# Fitting a minibinder to MraZ

A protein surface that mixes oily and charged side chains poses a chemical problem: a binder must cover the oily parts without leaving buried charges unpaired. Our example is the transcriptional regulator MraZ from a Calditrichota bacterium. All structures and outcomes here come from computer modelling, and real binding may differ.

Target sequence: MARYNFTGEYSCTLDSKRRFNLPSAIRKLIGPEAESTLVFAPGIEENNIYVYPLDEWNKLVARLSKVPMNNHRAQRFIRRFVGGAYQVAIDSQGRLMPPKNLYDKMGIKNEMIILGTINKLEVWDPRTYQAYLDEDKLSLAELVEEINFTDQNHDAAG

Starting binder, 66 residues: MSFSPLGNLTDEELRELVAIALRYIRLIKKGKATEEEKDRGALNMLYIFMDGSDEQVEEILEEAEQ

Predicted starting complex, target first:
Amino acid sequence: MARYNFTGEYSCTLDSKRRFNLPSAIRKLIGPEAESTLVFAPGIEENNIYVYPLDEWNKLVARLSKVPMNNHRAQRFIRRFVGGAYQVAIDSQGRLMPPKNLYDKMGIKNEMIILGTINKLEVWDPRTYQAYLDEDKLSLAELVEEINFTDQNHDAAG
Amino acid sequence: MSFSPLGNLTDEELRELVAIALRYIRLIKKGKATEEEKDRGALNMLYIFMDGSDEQVEEILEEAEQ
């Protein structure tokens, strides 16, 4: 059983102090191992934000530390991902003050969409999220099949 | 080409990504990977590190270290 099972889509809005309330369904799942801390990191495609409980973040960083140093492409991603991350405390009322610089980079103003994706959350600007949904008509199965087709062509080309 | 799935990968989808990542690692080791394939290999490996099991991550690491 996975430690975290974040699911669902939530709309949240920052208050005048730039805080938002973590949805209760998400807050309930965050155990003491997270030390009341979420880590906000730039998403891989830099159009959203990945958010991890601190305990999950530490596991991910430990895995990433094993990537060979001579894999320069992976190391560049790791530098942006880990180096661009912010640790954010959840207050006693279940509120967060997210990192303004990261929100600005991703075009997130006062309104956000939060998605549960099992071991992490994703934070999106609502307009960016809608544009992403409108653009992406392929199912995940079709995307995986597209990857496999490219691999077959490489074997033939040799 | 950008790969950004919504929601969570199924166990089957994750196994497919592992198989693809292993093939790219082998191509890179043989000096046969294109620049695009090197990029895809790095991304697939990182998706596995983010969402995969400890066993799947270890499988990738063992192949990359050979």
């Amino acid at each position: 059983m996975a430690r975290y099972n974040f699911t669902g889509e939530y709309s949240c809005t920052l208050d005048s102090k730039r805080r938002f309330n973590l949805p209760s369904a998400i807050r309930k799942l965050i155990g003491p191992e997270a030390e009341s801390t979420l880590v906000f990191a730039p998403g891989i495609e830099e159009n959203n934000i990945y958010v991890y409980p601190l305990d999950e973040w530490n596991k991910l960083v430990a895995r990433l530390s094993k990537v060979p140093m001579n894999n320069h492409r992976a190391q560049r991603f790791i530098r942006r991902f880990v180096g661009g991350a912010y640790q954010v405390a959840i207050d006693s009322q279940g509120r967060l003050m997210p990192p303004k610089n990261l929100y600005d980079k991703m075009g997130i103003k006062n309104e956000m969409i939060i998605l549960g994706t099992i071991n992490k959350l994703e934070v999106w600007d609502p307009r960016t999220y809608q544009a992403y949904l409108d653009e992406d008509k392929l199912s995940l199965a079709e995307l995986v099949e597209e990857i496999n087709f490219t691999d077959q062509n490489h074997d033939a080309a040799g | 080409m950008s790969f950004s799935p919504l929601g969570n990968l199924t166990d089957e989808e994750l196994r497919e990504l592992v198989a693809i990542a292993l093939r790219y690692i082998r191509l890179i080791k043989k000096g046969k990977a294109t620049e695009e394939e090197k990029d895809r290999g790095a991304l697939n490996m990182l998706y596995i590190f983010m969402d995969g099991s400890d066993e799947q991550v270890e499988e990738i690491l063992e192949e990359a270290e050979q």

Each trial alters the template, meaning the best design so far. Changes always name binder residues.

## Trial 1: S4K

Does S4K send predicted binding up, down, or leave it flat? Flat. The loop serine only grazes target Y132 and D136, and lysine finds no steady partner. The binder shifts, trading loop contacts with target T117, I118 and L140 for second-helix contacts with target P68 and N71. The template stays.

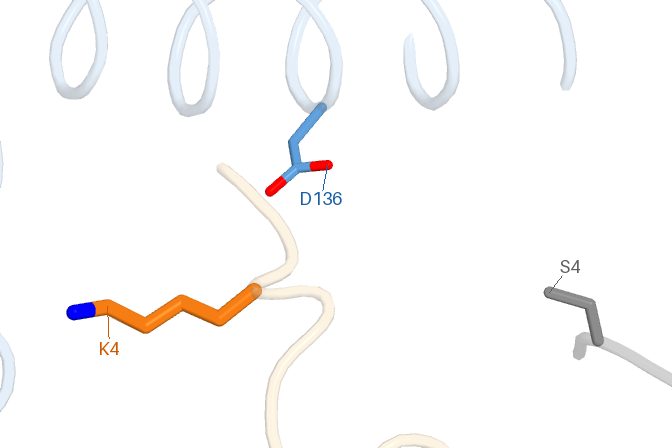
S4K near target D136, with the old binder overlaid on the new pose; close-ups show old side chains gray, new ones orange and target residues blue. Each close-up shows one of several predicted models, with close polar atoms joined by dashes; the text counts only contacts that most of the models share.

## Trial 2: M50D

Is M50D predicted to strengthen or weaken binding? To weaken it. This second-helix methionine rests against target I44, Y50, F77 and F81, and the variant has no reliable placement. In this template, a short, charged aspartate probably leaves that oily patch poorly covered. We keep methionine.

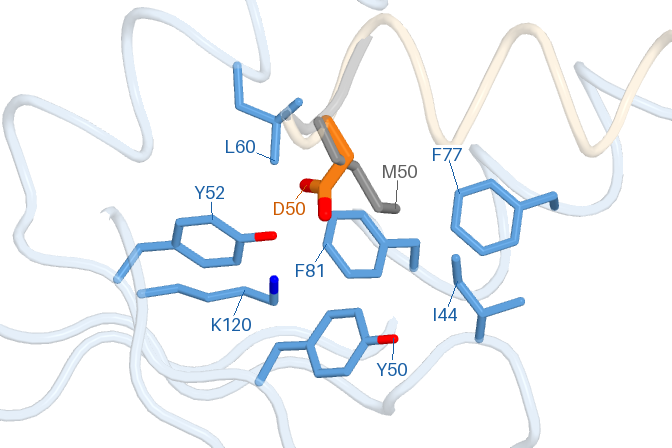
M50D overlaid on the earlier pose, among target I44, Y50, F77 and F81.

## Trial 3: D39E and D54E

Should we expect better or worse binding from D39E with D54E? Most likely neither. In the second helix, E39 keeps the salt bridge to target R73, adds one to R76 and touches F77. In the third, E54 still pairs with target R63. Elsewhere, binder R23 loses its bridge to target D151. Either acid length seems acceptable, and the template stands.

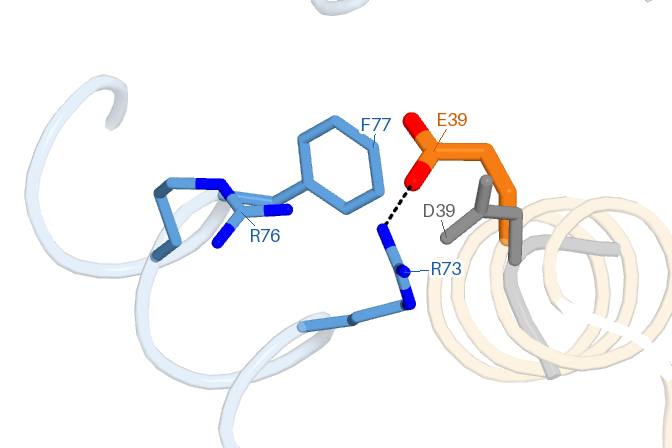
D39E beside target R73, R76 and F77.

## Trial 4: E13L and E16D

Do E13L and E16D improve predicted binding, or are they a liability? Together they are neutral. In the first helix, leucine settles against target L140, which glutamate only brushed, while position 16 still touches target V144. Lost contacts from binder F3 and N8 may offset the new packing. Neither change is kept.

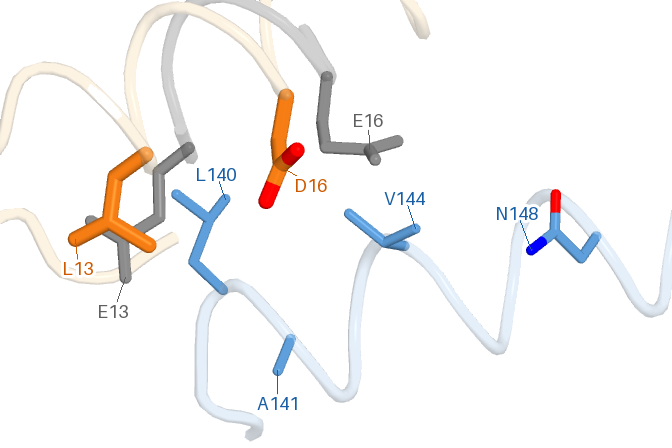
E13L and E16D near target L140 and V144.

## Trial 5: M1L and R40K

Can we make M1L and R40K without losing predicted binding? Yes, it should hold steady. The first residue has no lasting target contact in either form. Second-helix position 40 swaps a hydrogen bond to target T150 for a salt bridge to E146, apparently an even trade. The template is unchanged.

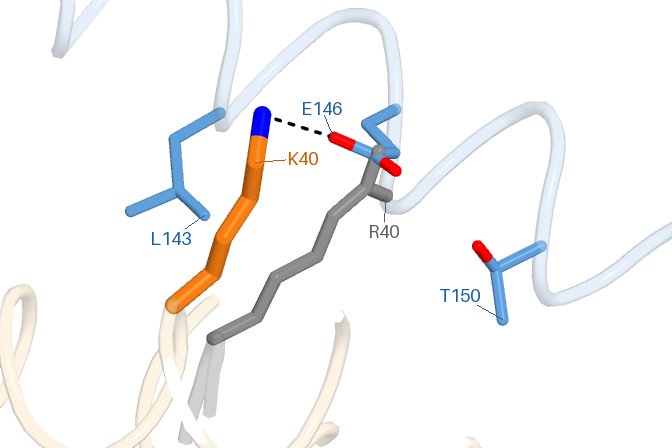
R40K with target E146 and T150.

## Trial 6: L6A

Between L6A and the template, which is predicted to bind more strongly? The variant. The loop leucine scarcely reaches target Y129, whereas alanine nestles against target W124 and Y132 and makes a backbone hydrogen bond to Y132. The smaller side chain probably lets the loop come closer. L6A enters the template.

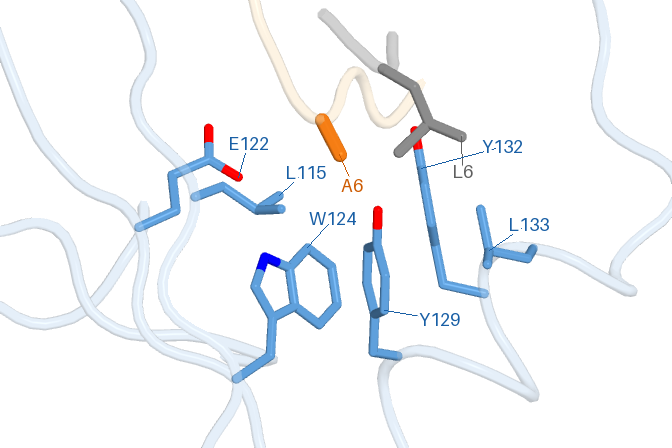
L6A near target W124, Y129 and Y132.

## Trial 7: M1S, E16L and M50D

Is predicted binding up, down, or flat with M1S, E16L and M50D? Far down, with no dependable pose. In the template, M1 grazes target L138, E16 touches target L140, and M50 covers the oily patch around target F81. M50D is a suspect after trial 2, but its companions may contribute. All are dropped.

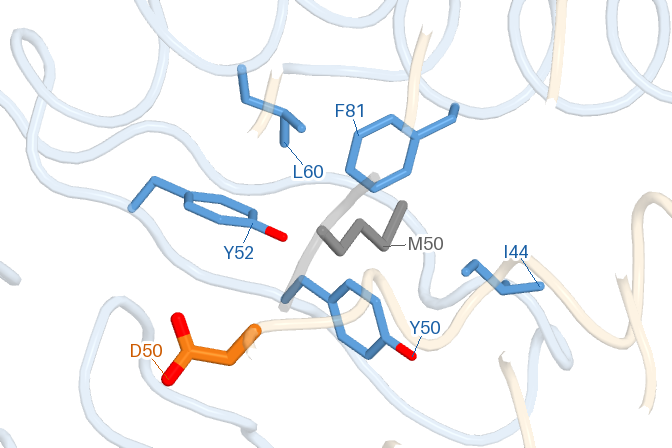
M50D overlaid on the earlier pose, near target I44, Y50, L60 and F81.

## Trial 8: L43K and F49L

Are L43K and F49L predicted to strengthen or weaken binding? To strengthen it. Both lie in the second helix. Lysine keeps leucine's contact with target I44, reaches F77 and forms a salt bridge with E45; its long carbon chain and charged tip suit such a mixed surface. L49 gives up packing against target R63 and V67 but retains L64 and the backbone hydrogen bond to R63. The pair joins the template with shared credit.

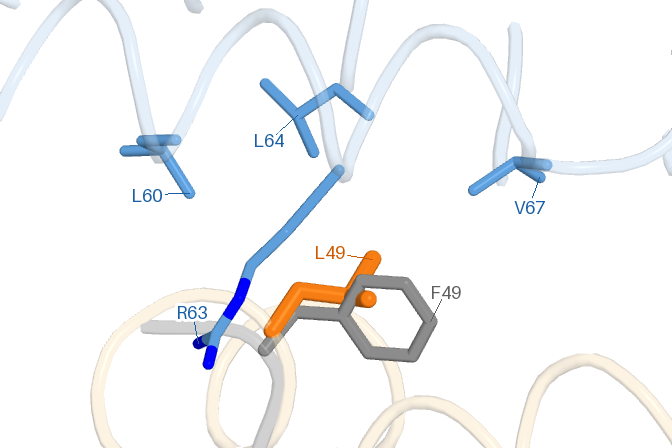
F49L beside target R63, L64 and V67.

## Trial 9: N8L and R23T

Is binding likely to get better or worse with N8L and R23T? Much worse, and the model cannot place the binder with confidence. In the template, loop residue N8 touches target I118 and first-helix R23 pairs with target D151. Each contact disappeared harmlessly in an earlier trial, so their loss does not explain this result. The template stays.

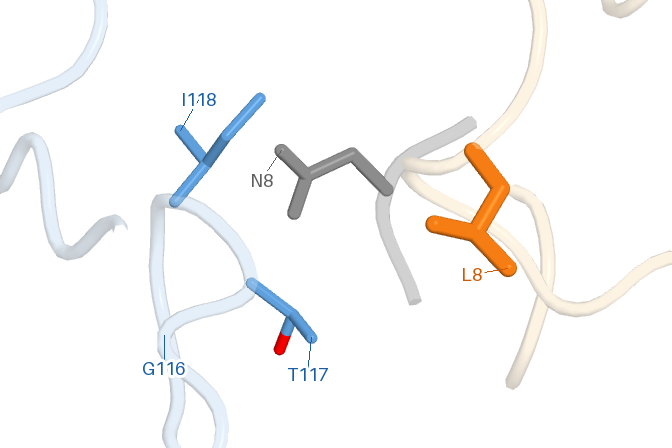
N8L overlaid on the earlier pose, beside target T117 and I118.

## Trial 10: E16D, K43Y and L46R

Do E16D, K43Y and L46R help predicted binding, or hurt it? They hurt it badly, leaving no trustworthy pose. E16 has only glancing contacts to lose. Tyrosine cannot reproduce K43's salt bridge to target E45, and arginine brings charge to where L46 meets target I44, F77 and I78. Either could be responsible, and we discard the set.

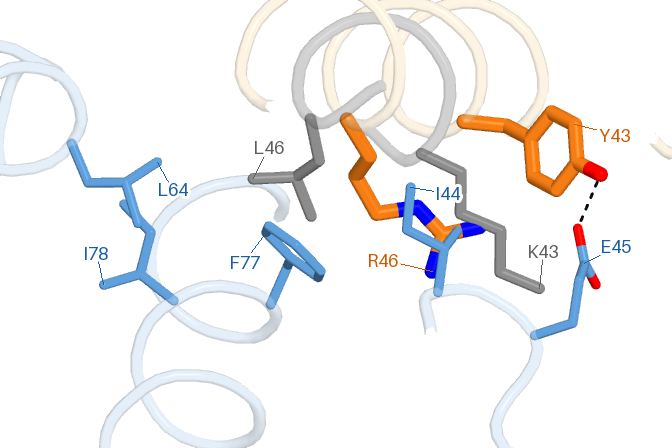
L46R and K43Y with target I44, E45, F77 and I78.

## Trial 11: E37Q, M50D and E65N

Can we make E37Q, M50D and E65N and expect to keep binding? Yes, it should improve. Second-helix Q37 hydrogen-bonds to target D151, where glutamate had no steady partner. Near the binder's end, N65 rests on target P68, which glutamate only skimmed. D50 leaves methionine's oily contacts, hydrogen-bonds to target Y52 and N119, and forms a salt bridge with K120.

M50D accompanied losses in trials 2 and 7, so its effect seems to depend on context, perhaps the K43 and L49 now present or its new companions. All three changes are carried forward.

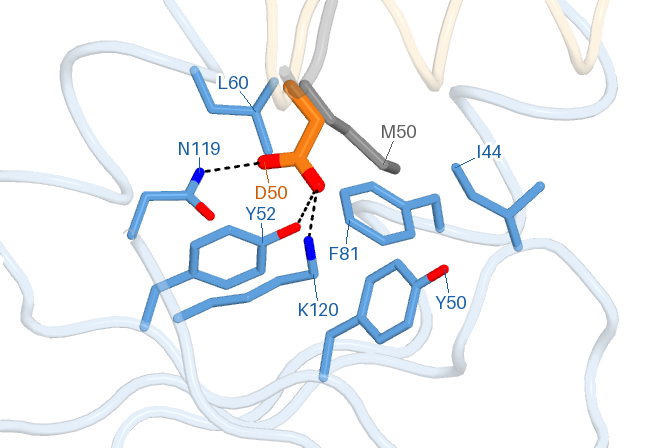
M50D with target Y52, F81, N119 and K120.

## Trial 12: K43Y and D50L

Which is predicted to bind more strongly, the template or the variant with K43Y and D50L? The template, by a wide margin; the variant has no convincing pose. The changes remove the charges that pair with target E45 and K120, and leucine's side chain cannot hydrogen-bond to target Y52. These losses plausibly matter, though we cannot separate them. We keep K43 and D50.

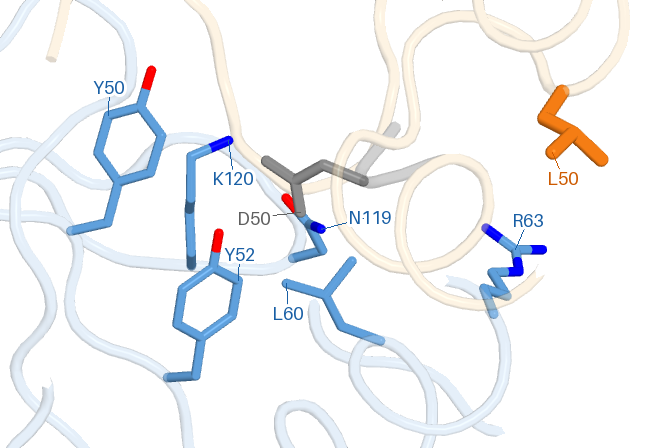
D50L overlaid on the earlier pose, near target Y52, N119 and K120.

## Trial 13: F3N and E13I

With F3N and E13I, is predicted binding up, down, or flat? Flat. F3 lies against target L140 and L143, and E13 against L140, but neither replacement holds a contact. The pose moves and the opening loop loses its hydrogen bonds to target Y132, suggesting that these contacts are dispensable here. The template stands.

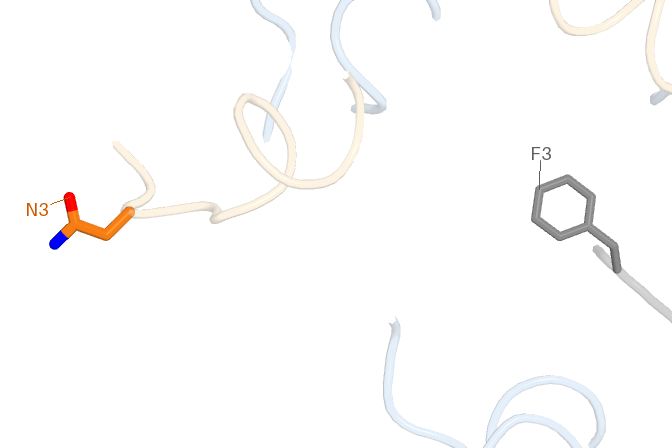
F3N, with the old binder overlaid on the new pose and no target residue close enough to draw.

## Trial 14: F3L and E16L

Are F3L and E16L predicted to strengthen or weaken binding? To weaken it greatly. L3 loses phenylalanine's contacts, and the loop again leaves target Y132. As the binder shifts, position 16 moves from target L140 to G107 and D125. Trial 13 tolerated similar loop losses, so leucine at 16 may be favoring a poorer placement, though it is never tested alone. Neither change is kept.

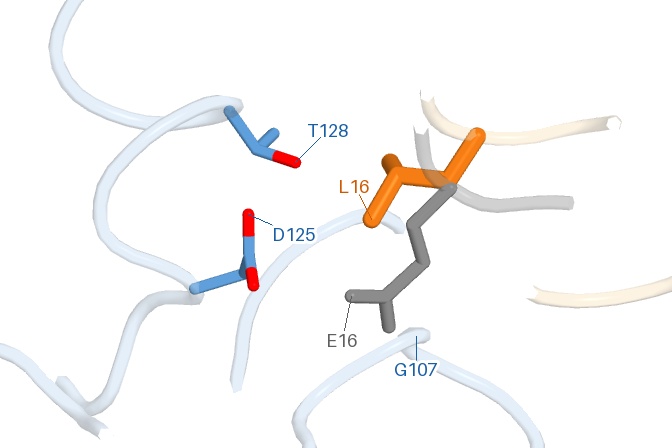
E16L near target G107 and D125, with the old binder overlaid on the new pose.

## Trial 15: I20M and L46F

Should binding get better or worse with I20M and L46F? Better, most likely. First-helix position 20 loses its contact with target V144 as the pose shifts. Position 46, which touched target I44 and F77, now reaches I44, Y50, L60 and F81. The larger ring plausibly fills the oily space that M50 once covered. Binder N65 also gains a hydrogen bond to the backbone of target K66. Both changes enter the template.

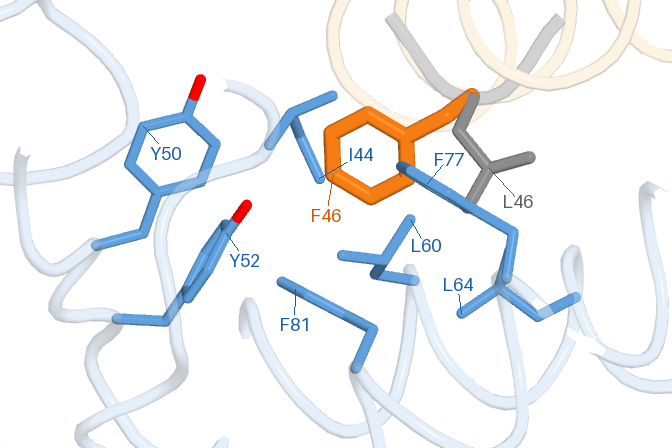
L46F among target I44, Y50, L60, F77 and F81.

## Trial 16: F46L and L49F

Are F46L and L49F an improvement or a liability for predicted binding? A liability. L46 retreats to target I44 and F77, while F49 adds a contact with target V67. The pose shifts and binder N65 loses its hydrogen bond. The ring seems more useful at 46 than at 49, although the changes are tested together. The template stays.

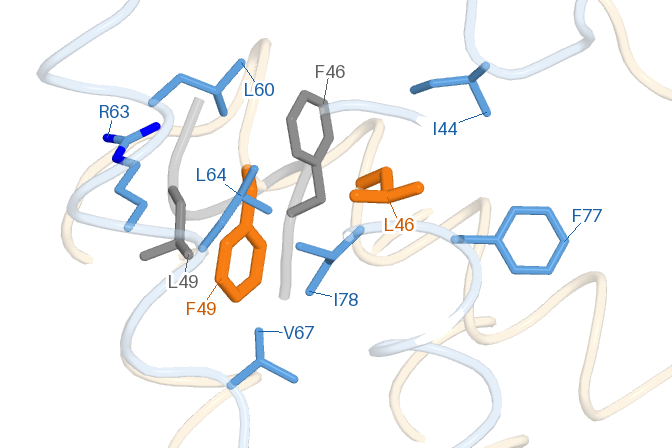
F46L and L49F near target I44, L60, V67 and F77.

## What this target asks of a binder

The best design comes from trial 15 and carries L6A, I20M, E37Q, L43K, L46F, F49L, M50D and E65N. It is predicted to bind far better than the starting binder, with a confidently modelled interface.

Final sequence: MSFSPAGNLTDEELRELVAMALRYIRLIKKGKATEEQKDRGAKNMFYILDDGSDEQVEEILEEANQ

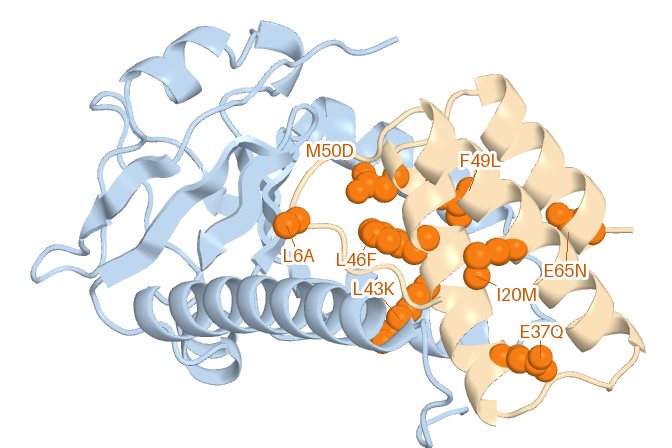
The final complex, with the target pale blue, the binder pale orange and side chains that differ from the start as orange spheres.

The binder's second helix carries most of the interface. The predictions favor an aromatic ring at 46 against target I44, Y50, L60 and F81, with leucine at 49 against L64. Around these, they favor lysine at 43 for target E45 and, in this setting, aspartate at 50 for target Y52, N119 and K120. Acids at 35 and 39 meet target R73, and an acid at 54 meets R63. Binder L61, A64 and N65 cover target K66 to P68.

The opening loop and first helix contribute little direct contact in the final model; even A6 no longer holds target Y132. Changes there can still be costly, as N8L with R23T shows. The predictions also argue against leucine at 16, tyrosine at 43, arginine at 46 and leucine at 50, although each is tested only alongside other changes. Above all, they favor keeping the oily patch covered while the charged side chains around it find partners.